# Stepwise edits to a minibinder against a Xanthocytophaga DUF3846 protein

The target was a DUF3846 domain-containing protein from Xanthocytophaga.

Target sequence: MNTIQAIKIDVATQSVYIVDIPEDDTLDSFYKHINCDTVSHFNLDDYHGCYVDDEGLYRDHPGYWSLSGFRQPIAGNGIIAGADPMGNTASAKRNFIDWVKENITFYKECEEEPAITFLS

Starting binder sequence: MKYRELEISLVANDDERASEFIEENREEIMEIREEVREEAGDMTIPKIAIRARERFRELFAEKGFDDPSGFQVWIRARR

In silico complex, binder last:
């Protein structure tokens, strides 16, 4: 069985680490790691995307996080993976976790309205 | 379609120029969102994101907006 290596943002432990994700079950694995029914996805660059709980501010999560240069905070765990030009989920690049660790801030509380406003 | 709910959004990254662009071009942005949503079919989330970025970058070029780094594309998906 082939796996990809994704970067997990873990709000319970306030840590960032690699997880192995089965290549043939990536989306279901992301829902599980984030513990949600609906995901939001946004790109961090042309290759890396981040999956988060779309309804995270309405759910009971142990914490929040933000990345420098991006709007939020985000509630609950996050998963970062790459994607090839055909849209197949792929491993994060080897050194990207270092960037995440250098740019992430964790919080225990957030008093803002849901962080992301979707144009509808 | 693969998702029960699918929504595509263009969001500004704490950038006043990007925010103003979105406000000024809301109608065309909404058209692009709908077009990509209709194309989505069985596409993966990353593929939808790639397609949306391509379409929004065409709009940026058309409007003379020279720095797309102030924007994000967000894909909301419910299984």
């Amino acid at each position: 069985m082939n796996t990809i290596q994704a970067i997990k943002i873990d709000v319970a432990t306030q840590s960032v680490y690699i997880v192995d994700i089965p290549e043939d079950d990536t989306l279901d694995s992301f829902y599980k790691h984030i513990n949600c029914d609906t995901v939001s996805h946004f790109n961090l660059d042309d290759y890396h995307g981040c999956y988060v709980d779309d309804e995270g501010l309405y759910r009971d999560h142990p914490g929040y996080w933000s990345l420098s240069g991006f709007r939020q905070p985000i509630a609950g765990n996050g998963i970062i993976a790459g994607a090839d030009p055909m849209g197949n989920t792929a491993s994060a690049k080897r050194n990207f976790i270092d960037w995440v660790k250098e740019n992430i801030t964790f919080y225990k509380e957030c008093e803002e309205e849901p962080a992301i406003t979707f144009l509808s | 379609m693969k998702y029960r709910e699918l929504e595509i959004s263009l969001v500004a990254n704490d950038d006043e120029r990007a925010s103003e662009f979105i406000e000024e071009n809301r109608e065309e942005i909404m058209e692009i969102r709908e077009e990509v949503r209709e194309e989505a079919g069985d596409m993966t989330i990353p593929k939808i994101a790639i397609r949306a970025r391509e379409r929004f970058r065409e709009l940026f070029a058309e409007k003379g907006f020279d720095d797309p780094s102030g924007f994000q594309v967000w894909i909301r998906a419910r299984r």

All structures and binding effects below were computed, and are plausible estimates rather than measurements.

## Methionine 30 to leucine, isoleucine 50 to leucine, arginine 78 to isoleucine

Binder Met30 grazed target Ser120, Ile50 rested on target Pro85, and Arg78 hydrogen-bonded to target Thr38 and paired with Glu55. Predicted binding fell far below that of the starting design. Leu30 reached target Leu119 and Leu50 kept its contact, but Ile78 could only pack against Thr38. Losing the polar bonds may have contributed.

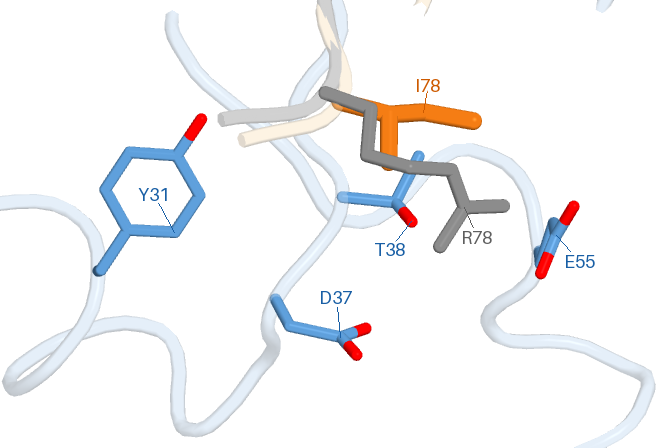
Arginine 78 to isoleucine beside target Thr38 and Glu55, with the old side chain gray, the new one orange and target residues blue. Each close-up shows one of several predicted models, with close polar atoms joined by dashes; the description keeps to bonds found in a majority of the models.

## Isoleucine 45 to phenylalanine, valine 73 to leucine, isoleucine 75 to glutamine

In the binder's second helix, Ile45 lay against target His41 and Tyr51. In its second strand, Val73 skimmed the target and Ile75 shared a backbone hydrogen bond with His41. The edits appeared to impair modelled binding severely. No reliable complex emerged; perhaps phenylalanine was too bulky, or glutamine too polar.

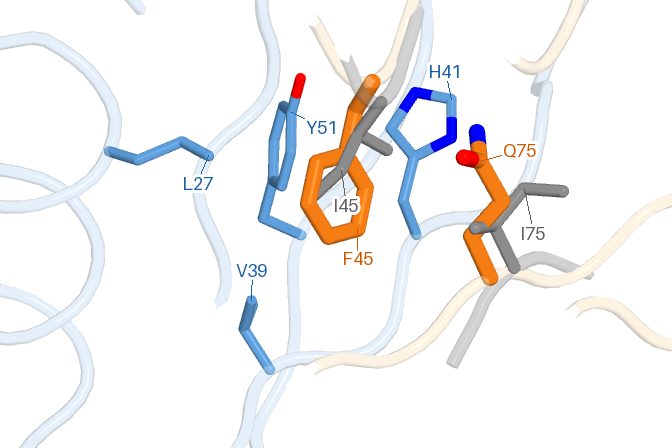
Isoleucine 45 to phenylalanine and isoleucine 75 to glutamine, near target His41 and Tyr51.

## Alanine 12 to leucine, proline 46 to valine

The backbone of binder Ala12 bonded to target Arg71, and Pro46 sat against target Ala83 and Gly87. This step produced much looser predicted binding than the starting design. Val46 kept its partners, but the Arg71 bond vanished, as did second-helix contacts with target Pro85 and Asp46, suggesting that the helix had shifted.

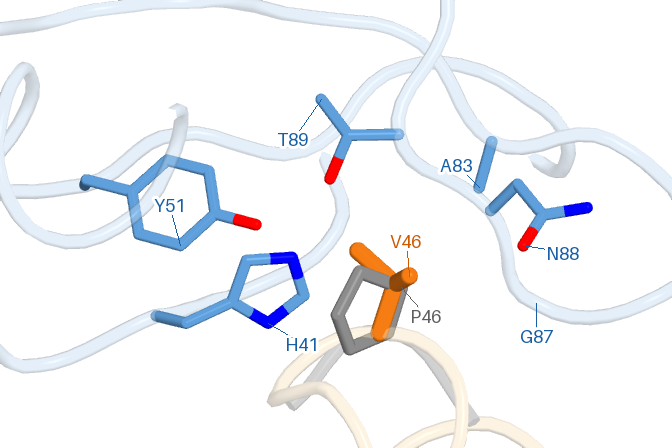
Proline 46 to valine, near target Ala83 and Gly87.

## Serine 9 to tyrosine, asparagine 13 to leucine, isoleucine 75 to valine

Ser9, in the binder's first strand, touched target Phe118, Asn13 brushed target Gly69 and Arg71, and Ile75 paired with target His41. Adding these edits was expected to tighten binding, and the variant became the best design so far. Tyr9 reached target Leu119 and Ser120, strand-favoring Val75 preserved the pairing, and binder Arg78 and Arg79 gained contacts with target Asp37. Any of these might have helped.

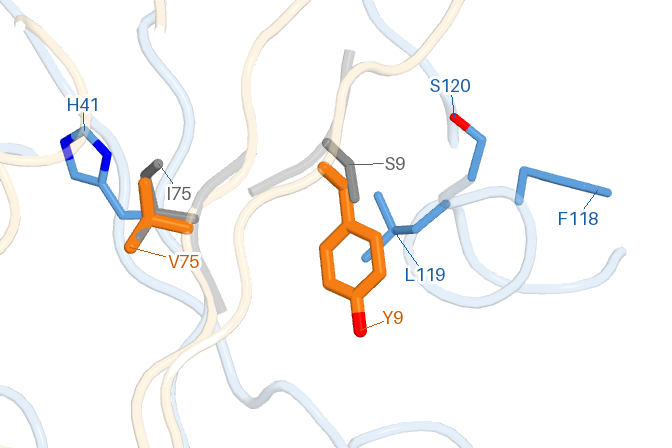
Isoleucine 75 to valine and serine 9 to tyrosine, with target His41, Leu119 and Ser120.

## Alanine 12 to glutamine, proline 46 to glutamine

Binder Ala12 still bonded to target Arg71, and Pro46 still met target Ala83 and Gly87. The variant was predicted to lose much affinity. Gln46 hydrogen-bonded to target Tyr51 and Thr89, and Gln12 touched target Leu119, but the Arg71 bond and packing on target Pro85 disappeared. Proline's compact, rigid ring may have mattered more than added hydrogen bonds.

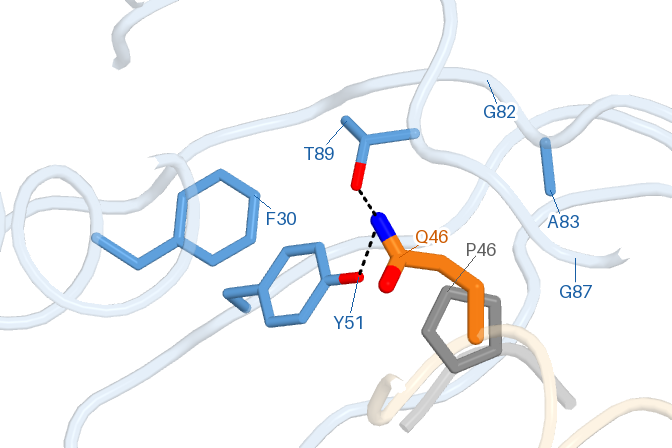
Proline 46 to glutamine, near target Tyr51, Ala83 and Thr89.

## Leucine 10 to phenylalanine, isoleucine 45 to valine

Binder Leu10 had no persistent target contact, whereas Ile45 lay against target His41 and Tyr51. The computed result was a loss relative to the best design so far. Val45 kept both partners and added target Leu27, while Phe10 grazed target Leu119. Binder Tyr9 lost its packing, possibly disturbed by its larger neighbor.

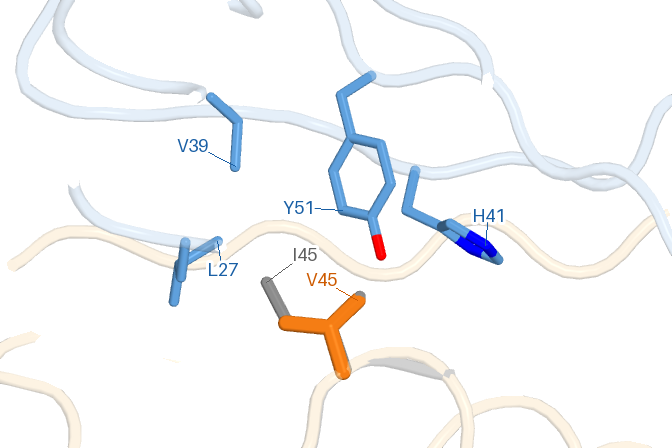
Isoleucine 45 to valine, among target Leu27, His41 and Tyr51.

## Glutamine 72 to alanine, arginine 79 to leucine

Binder Gln72 touched target Phe42 and bonded to the Asn43 backbone, while the terminal Arg79 held target Tyr31 and Asp37. These edits appeared to weaken predicted binding greatly. The binder could not be placed reliably, perhaps because both ends of its second strand had lost polar side chains.

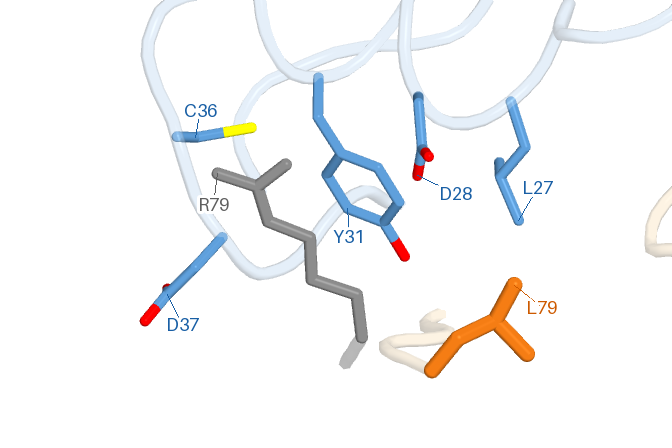
Arginine 79 to leucine, overlaid on the earlier design's pose, near target Tyr31 and Asp37.

## Isoleucine 50 to methionine, arginine 76 to methionine

Binder Ile50 touched target Pro85, and Arg76 lay across target Thr38 and formed a salt bridge with Asp54. Compared with the best design so far, the pair produced tighter modelled binding and was carried forward. Met76 retained the packing without the charge, while Met50 spread over target Ala83, Pro85 and Gly87. Its longer, flexible chain plausibly fitted that surface better.

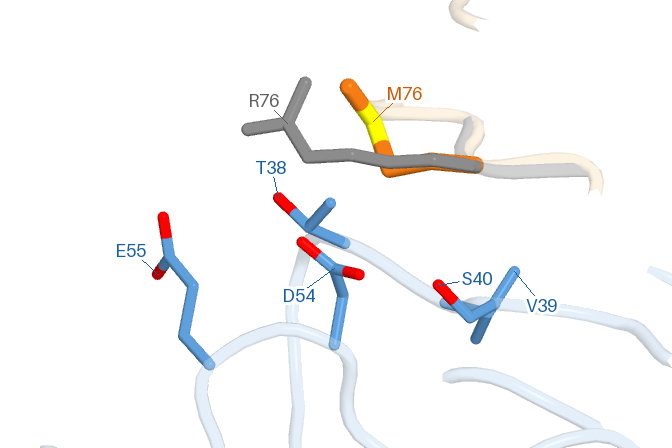
Arginine 76 to methionine, beside target Thr38 and Asp54.

## Methionine 30 to glutamate, glutamine 72 to asparagine, tryptophan 74 to leucine

Binder Met30 lacked a steady contact, Gln72 met target Phe42 and Asn43, and Trp74 covered target Ser40, Phe42 and Arg71. The edits were expected to strengthen binding, and all were kept. Asn72 retained the bond to the Asn43 backbone, Leu74 touched only Ser40, and Glu30 stayed off the interface. These reduced contacts did not explain the gain.

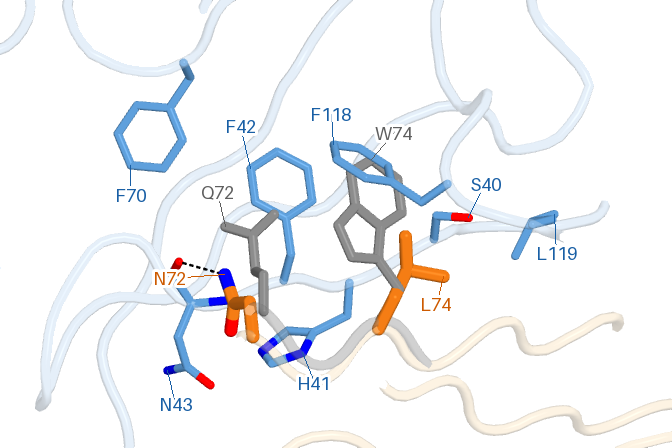
Tryptophan 74 to leucine and glutamine 72 to asparagine, along target Ser40, Phe42 and Asn43.

## Valine 73 to threonine, valine 75 to histidine, alanine 77 to tyrosine

Binder Val73 made only glancing contact, while the backbones of Val75 and Ala77 bonded to target His41, Val39 and Tyr31. The variant lost considerable predicted affinity. The backbone bonds survived and Tyr77 added packing on Val39, but binder Arg79 lost its salt bridge and packing with target Asp37. Larger side chains may have crowded the strand.

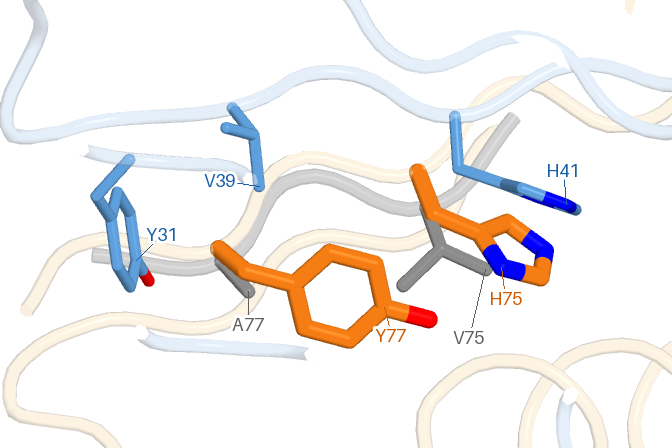
Alanine 77 to tyrosine and valine 75 to histidine, near target Tyr31, Val39 and His41.

## Arginine 17 to alanine, glutamate 34 to glutamine, methionine 76 to arginine

Arg17 and Glu34, in the binder's first helix, had no stable target partners; Met76 touched target Thr38 and Asp54. Predicted binding was about level with the best design so far, which was retained. Arg76 restored the Asp54 salt bridge without evident benefit, hinting that Met50 had driven the earlier paired gain.

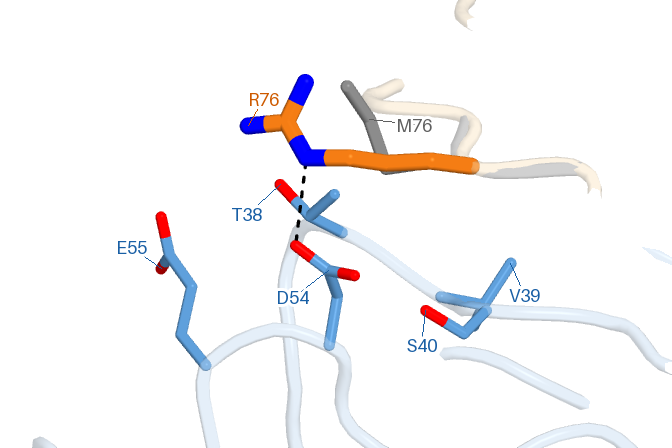
Methionine 76 to arginine, beside target Thr38 and Asp54.

## Lysine 2 to arginine, alanine 49 to isoleucine, asparagine 72 to glutamine

Binder Lys2 grazed target Leu27, Ala49 skimmed target His41 and Asn43, and Asn72 bonded to the Asn43 backbone. This step produced far looser computed binding. Ile49 pressed on His41, and Gln72 regained target Phe42. Since earlier designs had tolerated glutamine, crowding by the branched isoleucine was a plausible but unproven cause.

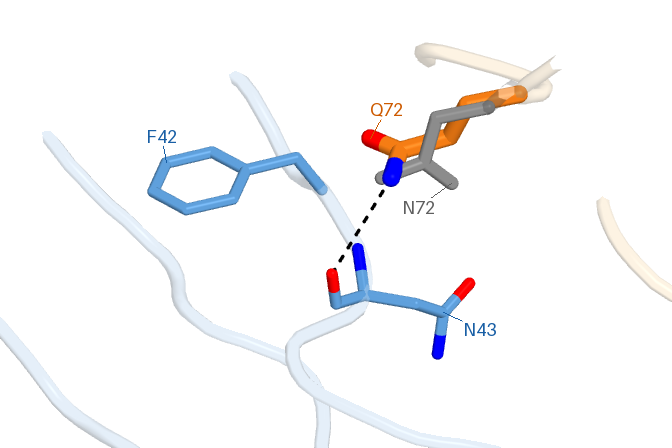
Asparagine 72 to glutamine, beside target Phe42 and Asn43.

## Arginine 53 to glutamine, valine 73 to tyrosine, arginine 78 to asparagine

Binder Arg53 formed a salt bridge with target Asp46, Val73 hardly engaged the target, and Arg78 rested on target Thr38. The edits were expected to weaken binding. Asn78 added a hydrogen bond to Thr38 and Tyr73 remained marginal, but neutral Gln53 gave up the salt bridge, which probably contributed.

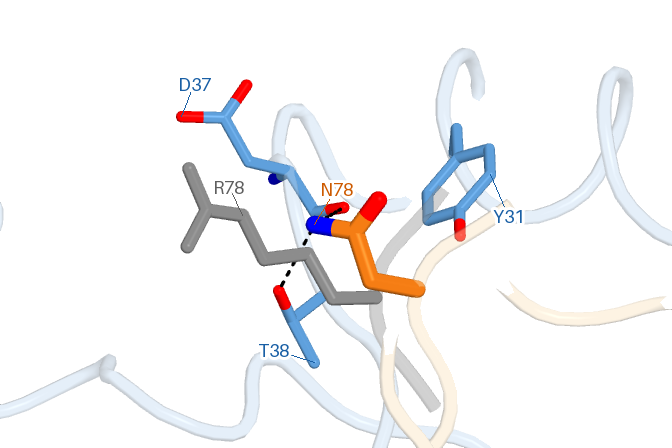
Arginine 78 to asparagine, near target Asp37 and Thr38.

## Glycine 70 to alanine, methionine 76 to arginine

Gly70, in a binder loop, had no lasting target contact, and Met76 lay on target Thr38 and Asp54. The variant was predicted to keep roughly the same affinity and was not adopted. Arg76 again paired with Asp54, suggesting that the packing common to both side chains sufficed.

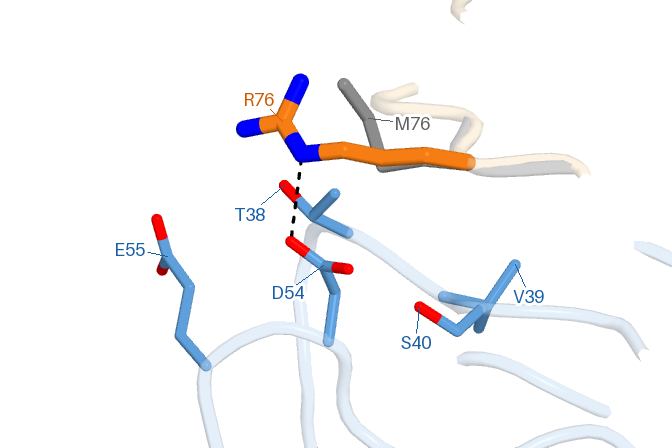
Methionine 76 to arginine, with target Thr38, Asp54 and Glu55.

## Tyrosine 3 to leucine, isoleucine 45 to threonine, asparagine 72 to glutamine

Binder Tyr3 touched target Leu27, Ile45 met target His41 and Tyr51, and Asn72 bonded to target Asn43. The modelled result was a large loss of binding. No dependable pose was found, possibly because the smaller, polar threonine suited the target's aromatic rings poorly.

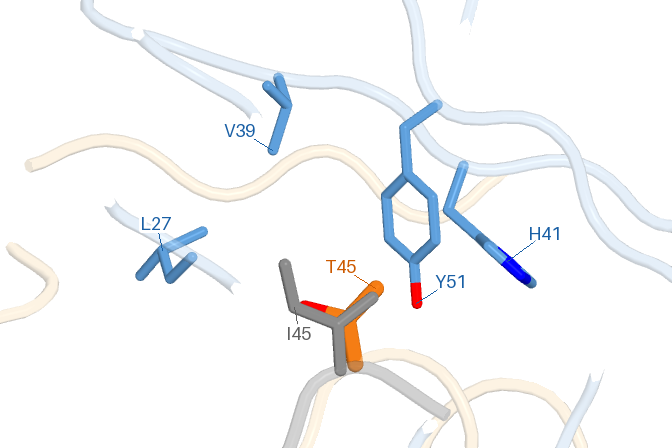
Isoleucine 45 to threonine, near target His41 and Tyr51.

## Tyrosine 3 to glutamine, aspartate 14 to glutamate, lysine 47 to glutamine

Binder Tyr3 leaned on target Leu27, Asp14 formed a salt bridge with target Arg71, and Lys47 brushed target Met86 and Gly87. The edits appeared to impair predicted binding. Glu14 kept the bridge and Gln47 bonded to the Met86 backbone, but Gln3 lost Leu27, a hydrophobic contact that may have been worth more.

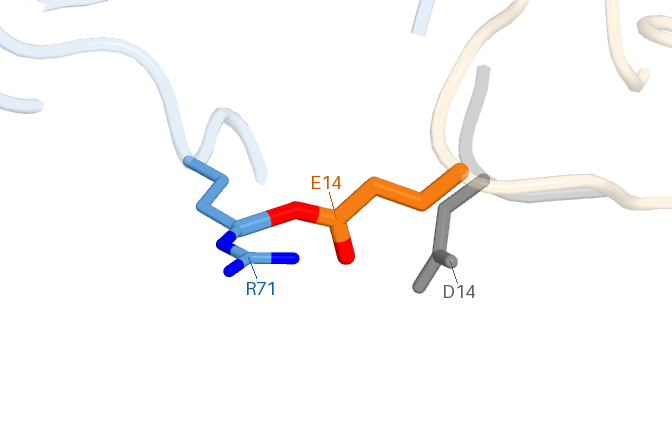
Aspartate 14 to glutamate, beside target Arg71.

## The final design and what the target favored

The best design overall came from the step that introduced Glu30, Asn72 and Leu74, and also carried Tyr9, Leu13, Met50, Val75 and Met76. Its interface was modelled confidently, and its predicted binding far exceeded that of the starting design.

Final binder sequence: MKYRELEIYLVALDDERASEFIEENREEIEEIREEVREEAGDMTIPKIAMRARERFRELFAEKGFDDPSGFNVLVMARR

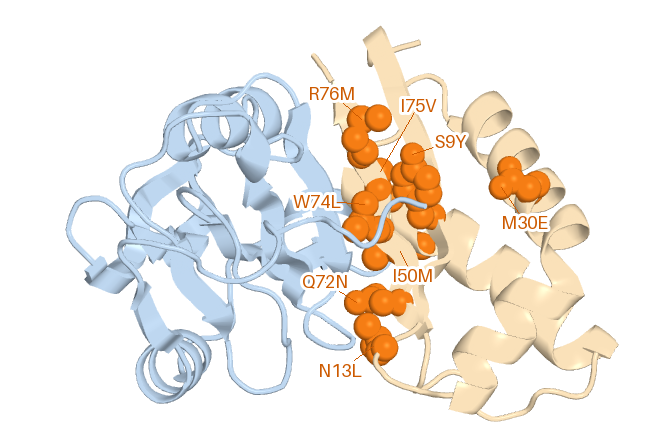
The final complex, with the target pale blue, the binder pale orange and side chains that differ from the start as orange spheres.

The predictions favored a binder strand paired with the target's backbone, Val75 against target His41 and Ala77 against target Val39, both with compact side chains. Polar residues secured its ends: Asn72 at target Asn43, and Arg79 at target Tyr31 and Asp37. Leucine sufficed at binder position 74, and either methionine or arginine served at 76.

In the binder's second helix, the predictions favored nonpolar Ile45 against target His41 and Tyr51, rigid Pro46 and flexible Met50 near target Gly87, and positive Arg53 opposite target Asp46. At the margins, aromatic Tyr3 covered target Leu27, and acidic Asp14 met target Arg71.

Predicted binding suffered in variants that replaced binder Ile45 or Pro46, enlarged positions 49, 75 or 77, or removed arginine from 53, 78 or 79, sometimes despite new hydrogen bonds. Because every step combined edits, these preferences remained inferences about individual positions.